Q: The target is a bacterial VOC family protein, with the sequence MRTFNHVGIVTTESKEGAVYNESLSVWLTDYSKSPNRIEFLKFEKGSCLPELVQTNGHIAYTVPCLEKELEGKKVIFGPAVCDEHLTIAFIEEEGIAIEIMELK

The starting nanobody is EVQLVESGGGLVKPGGSLRLSCAASGFTVSRSDMFWFRQAPGKEREFVSAIFYTGNIRYADSVKGRFTISRDNAKNSLYLQMNSLRAEDTAVYYCVTIKFGIRSGKSYWGQGTLVTVSS

Folding the sequences together gives this model.
């Protein structure tokens, strides 16, 4: 069962409060401070994230078990360890990027 | 402490091959997400390839079919086999491990090894 978490919106504009993630080559805003849970993403060249994410953005959900959720899915990134509490992957569904997050 | 030491760079002609190695210490490669990045003169760093802790592998489109990432758990090492090299592959290649926290990710970088592809 998926629970909505946030929407990643790709932009070419510099956004106030954006923080650069050098490892992902992207400026991103904190969706937890957005009333609509929007994560703005301004990509630089050479990002390791999939082209689909870099062009179309993504919808993100939390799930109880990442491994189970990914069964039979088209995984396009990860699973990747974010920290001791968060593991993520991206899948492609309906032609768009879906981020699947496991919070522990 | 995390350390990453790349080797195997050098001068090679177009169409040639090189194998890059990365010796890791202070963490376990097989339980980590491992990456190769490169930086060409006057350019920004760019993603080349990844092997995630699960064994899933990704390549940048520009190297797909020509480069192969691998790891050796017994040697705690990461490798990049580079075939059919082109002038545009000239860059300093970095071995990287990343703890993703999309807002606050932390990465550890080696010193890099220079690959020059020239006639």

A: Every structure here is predicted, and each verdict on binding is computed from those structures rather than measured.

Q: With residues numbered sequentially along each chain, what does Phe52Gln in the binder's CDR2 do?

A: Computed binding goes down sharply. Phe52 rests against the target's Phe77, Gly78 and Ala80, whereas the glutamine design has no reliable predicted pose. A flexible, polar amide is probably a poor substitute for an aromatic ring on this largely nonpolar patch.

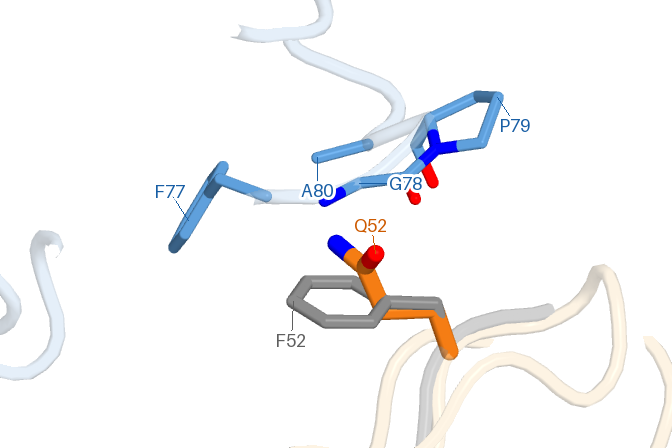
Phe52Gln is laid onto the earlier pose, with the old side chain gray, the new one orange and target residues Phe77 to Ala80 blue. Dashes in these pictures mark polar contacts in a single prediction; the text counts only contacts that most of the models share.

Q: What about Gly101Glu in CDR3?

A: Computed binding holds about level, so the starting design stays. Both residues form a backbone-to-backbone hydrogen bond with the target's Cys82. That bond needs no particular side chain, which may be why glutamate is tolerated without helping.

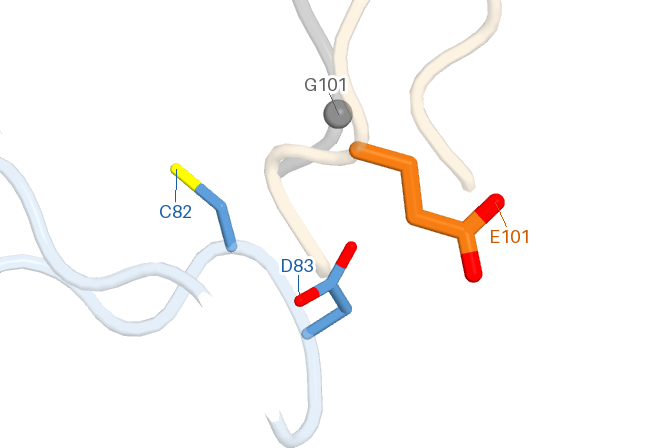
Gly101Glu is shown beside target residues Cys82 and Asp83.

Q: How does Arg58Asn in CDR2 fare?

A: Computed binding goes up, making this the best design so far. Arg58 hydrogen-bonds to the backbone of the target's Cys48 and Ile76 and leans on Phe77, while Asn58 only grazes Ile76. These contacts don't explain the gain, though a compact, neutral residue may be easier to accommodate than a long, charged one.

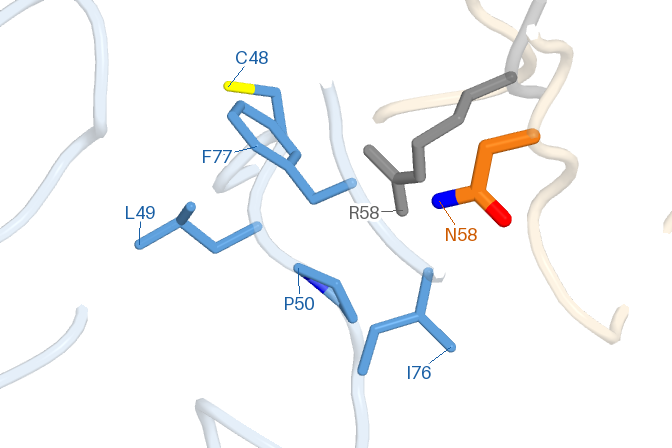
Arg58Asn appears with target residues including Cys48, Ile76 and Phe77.

Q: Keeping Asn58, what happens with Phe52Trp?

A: It sends computed binding far down. In the best design so far, Phe52 lies against the target's Phe77 and Gly78, and with tryptophan the complex cannot be modelled with confidence. The side chain is still aromatic, so its extra bulk may be hard to fit in this particular design.

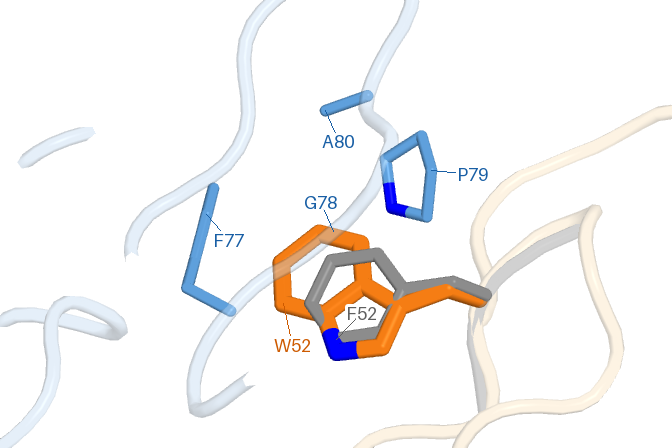
Phe52Trp is placed on the earlier pose beside target residues Phe77 to Ala80.

Q: And Phe100Met in CDR3?

A: Computed binding goes down steeply. Phe100 nestles among the target's Leu24, Cys48, Phe77, Ala80 and Cys82, a hydrophobic cluster drawn from separate stretches of the chain. The methionine design finds no dependable pose. Methionine is nonpolar too, so the site seems to need the broad, rigid shape of a ring as well.

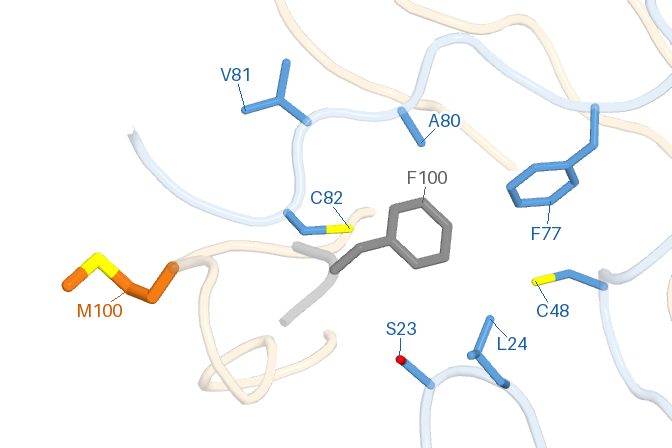
Phe100Met is overlaid on the earlier pose among target residues including Leu24, Cys48, Phe77, Ala80 and Cys82.

Q: What comes of Ser104Gly, further along CDR3?

A: Computed binding goes up, and Gly104 joins Asn58 in the best design so far. Ser104 only brushes the target's Asn21, but Gly104 uses its backbone to hydrogen-bond with the target's Ser23, including a backbone-to-backbone bond. With no side chain and more freedom to bend, glycine plausibly lets the loop draw close enough to pair.

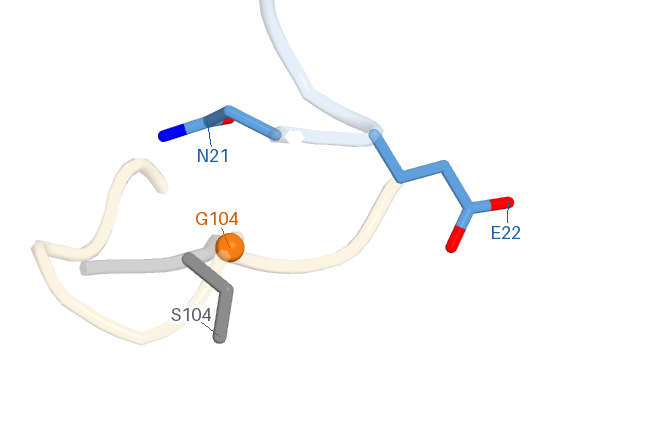
Ser104Gly is shown near target residues Asn21 and Glu22.

Q: What does Gly104Ile do at that same position?

A: Computed binding goes down a long way, so glycine stays. The bonds from Gly104 to the target's Ser23 give way to an uncertain placement of the whole binder. Isoleucine is bulky and branches near the backbone, so it probably hinders the close approach that glycine allows.

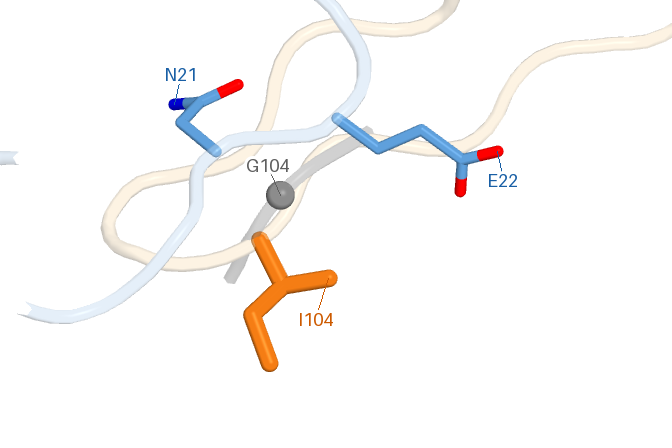
Gly104Ile is drawn with target residues Asn21 and Glu22.

Q: Over in CDR1, how does Phe35Arg turn out?

A: It takes computed binding down heavily. Phe35 sits against the target's Cys48, and no convincing pose emerges with arginine. The likely cost is burying a charge where the target offers a nonpolar surface.

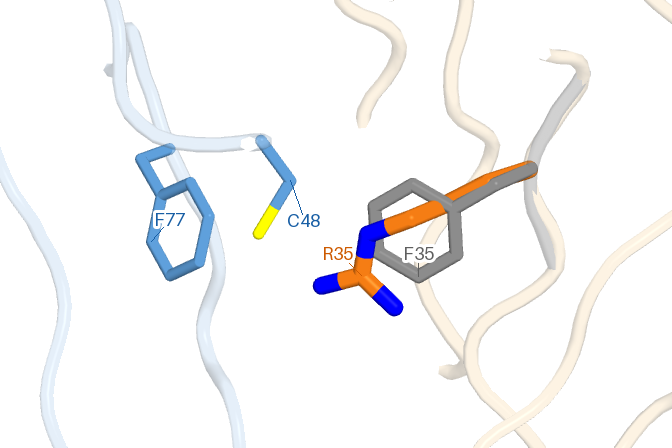
Phe35Arg is laid onto the earlier pose near target residues Cys48 and Phe77.

Q: What is the effect of Thr54Ala in CDR2?

A: Computed binding is essentially unchanged, and the mutation is not kept. Thr54 touches the target's Pro79, while alanine makes no consistent contact. The binder's Asn56 also loses its hydrogen bond to the backbone of the target's Gly78. Neither interaction appears essential in this design.

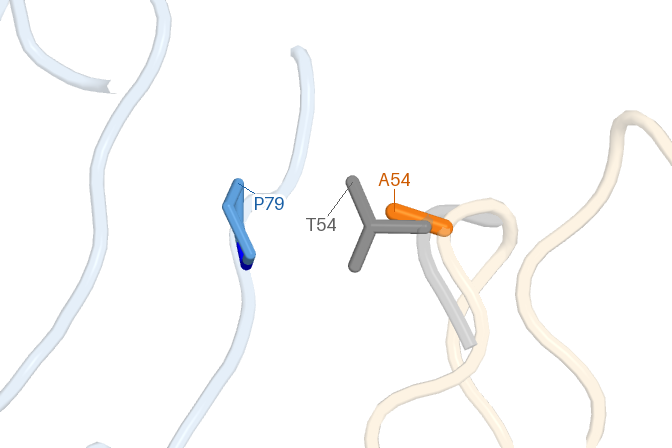
Thr54Ala is shown next to target residue Pro79.

Q: How about Ile98Trp in CDR3?

A: Computed binding goes down by a wide margin. Ile98 fits against the target's Ser23 and Cys48, but the tryptophan design cannot be placed reliably. The large indole ring may simply overfill the space.

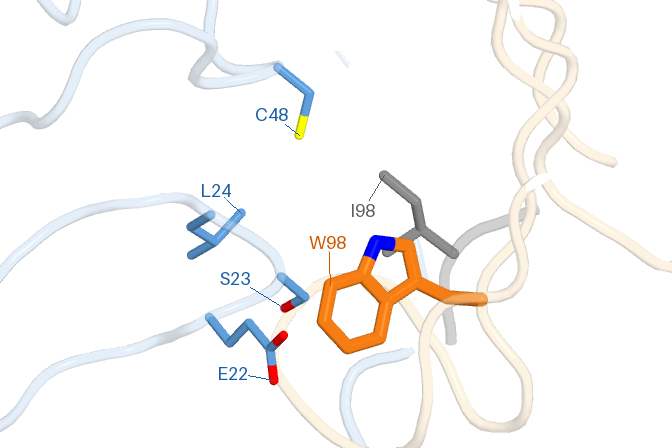
Ile98Trp is set on the earlier pose with target residues Glu22, Ser23, Leu24 and Cys48.

Q: Back in CDR2, what does Phe52Tyr give?

A: Computed binding stays about where it is, so Phe52 remains. Tyrosine preserves the ring's contacts with the target's Phe77 and Gly78 and adds a hydrogen bond to the Gly78 backbone. Elsewhere, the binder's Phe47 comes away from the target's Cys48, and Asn58 loses a hydrogen bond that it makes to the target's Ile76 backbone in the best design so far. The gain and losses may cancel.

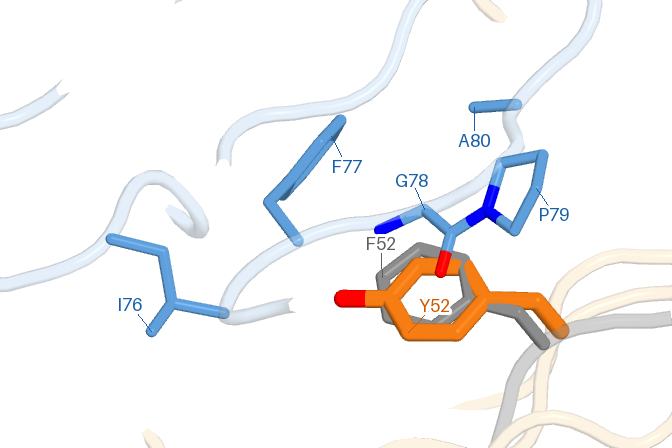
Phe52Tyr appears alongside target residues Ile76 to Ala80.

Q: And Phe52Trp, on the design carrying Asn58 and Gly104?

A: This time computed binding goes up, and Trp52 enters the best design so far. The larger ring keeps the contacts with the target's Phe77 and Gly78 and extends to Ala80. The binder's Asn58 trades its hydrogen bond to the target's Ile76 for packing against it, and the binder's Phe47 loses contact with Cys48.

Wider coverage of the nonpolar patch could explain the gain. Yet the same mutation fares very badly with Ser104, the only sequence difference between the two tryptophan designs. Perhaps Gly104 seats the binder in a way that leaves room for the indole, though the contacts don't establish that.

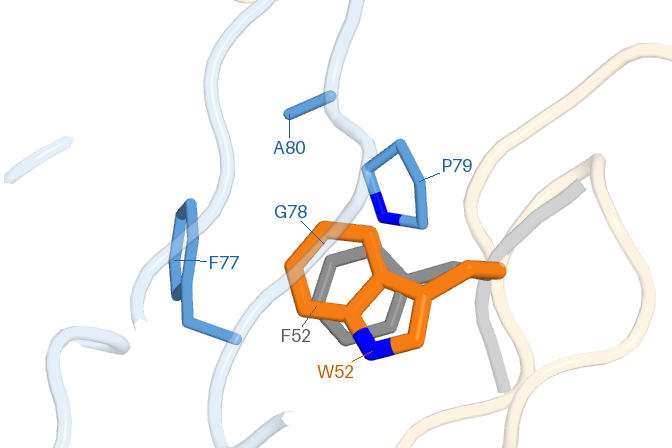
Phe52Trp is shown with target residues Phe77, Gly78, Pro79 and Ala80.

Q: With Trp52 carried forward, what does Asn58Gln do?

A: Computed binding goes down. Asn58 now hydrogen-bonds to the backbone of the target's Val75 and rests on Ile76. Glutamine, the same amide on a chain one carbon longer, bonds to the target's Cys48 backbone instead. Arginine also reaches Cys48 and also trails asparagine, which suggests that a shorter reach suits this position.

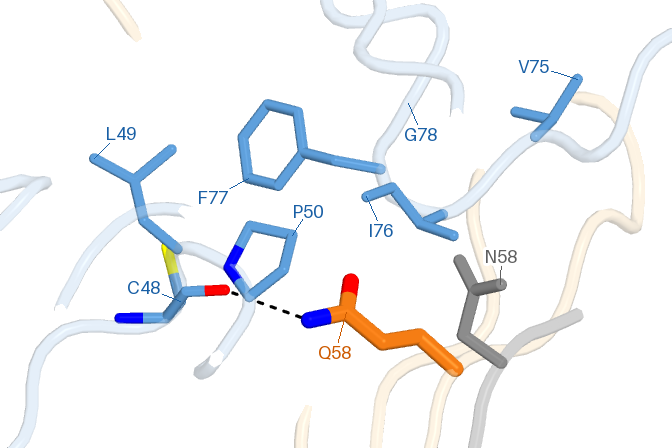
Asn58Gln is drawn among target residues including Cys48, Val75 and Ile76.

Q: What happens with Thr54Asp in CDR2?

A: Computed binding goes down drastically. Thr54 lies against the target's Pro79, and with aspartate there is no trustworthy pose. Since alanine is tolerated in an earlier design, the trouble probably comes from putting a negative charge beside the nonpolar proline ring, more than from losing threonine.

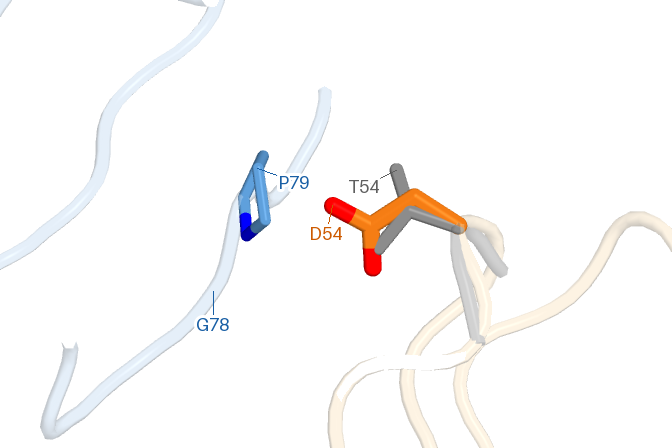
Thr54Asp is overlaid on the earlier pose beside target residues Gly78 and Pro79.

Q: How does Ile98Met in CDR3 compare?

A: It brings computed binding far down. Ile98 touches both Ser23 and Cys48 on the target, while methionine retains only Ser23. The binder's Phe100 gains a contact with Ser23, but Gly104 loses a hydrogen bond to that residue. Taken with the tryptophan result, this suggests that isoleucine's compact, branched shape matters beyond being hydrophobic.

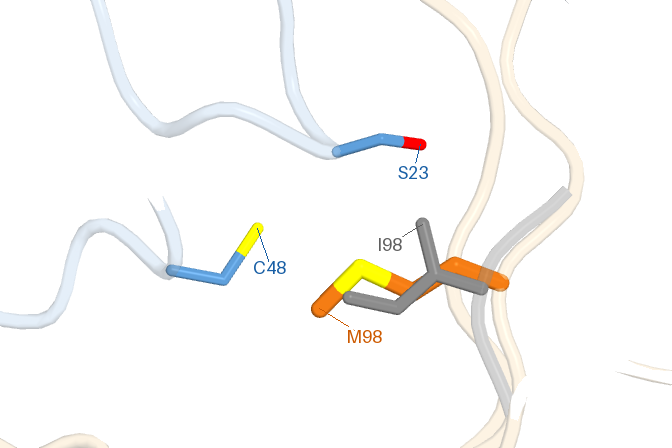
Ile98Met is shown with target residues Ser23 and Cys48.

Q: What about Ser107His, also in CDR3?

A: Computed binding goes down, so serine stays. Ser107 only skims the target's Glu22 and Ser23. Histidine hydrogen-bonds to the backbone of both and presses against Ser23, which the binder's Phe100 now touches too. These added contacts don't account for the decline, and they show that a busier predicted interface need not be a better one.

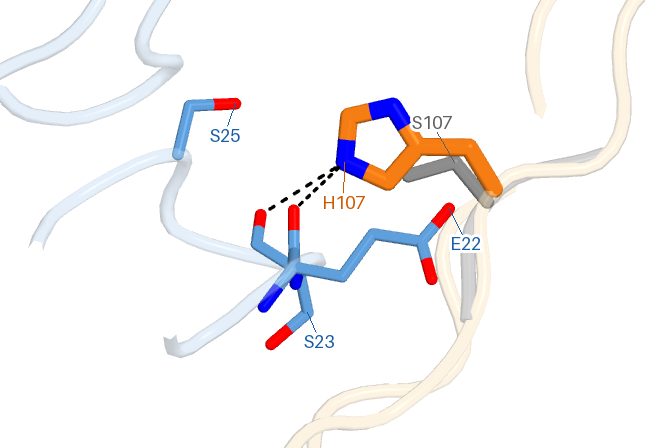
Ser107His appears near target residues Glu22, Ser23 and Ser25.

Q: Which design is best overall?

A: The one combining Phe52Trp, Arg58Asn and Ser104Gly. Its computed binding is far above that of the start, although its modelled interface carries only moderate confidence.

Its sequence is EVQLVESGGGLVKPGGSLRLSCAASGFTVSRSDMFWFRQAPGKEREFVSAIWYTGNINYADSVKGRFTISRDNAKNSLYLQMNSLRAEDTAVYYCVTIKFGIRGGKSYWGQGTLVTVSS

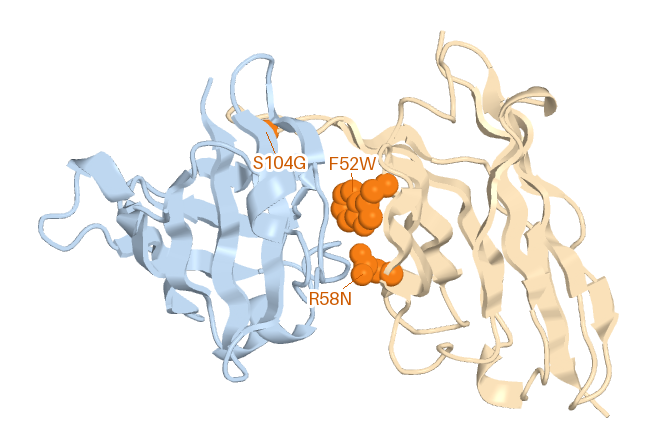
The whole final complex is shown with the target pale blue, the binder pale orange and the side chains that differ from the start as orange spheres.

Q: What does this target want from a binder?

A: The predictions favor aromatic rings on the nonpolar surface around the target's Phe77. The binder's Phe100 sits among Leu24, Cys48, Phe77, Ala80 and Cys82, where methionine is a poor replacement. Binder position 52 covers the target's Phe77 and Gly78, with phenylalanine and tyrosine about equal. Tryptophan does better alongside Gly104 but far worse alongside Ser104, so it has to be judged in context.

Near the target's Ser23, the predictions favor a close fit from CDR3: branched Ile98 spanning Ser23 and Cys48, and Gly104 pairing its backbone with Glu22 and Ser23. At binder position 58, they prefer a short asparagine, beside the target's Val75 and Ile76, to glutamine or arginine. There is some latitude elsewhere, since glutamate at 101 and alanine at 54 each leave computed binding about level.

They disfavor glutamine at binder position 52, arginine at 35 and aspartate at 54, all polar or charged groups facing nonpolar parts of the target. They also argue against tryptophan or methionine at 98, isoleucine at 104 and histidine at 107, where the more compact residues do better.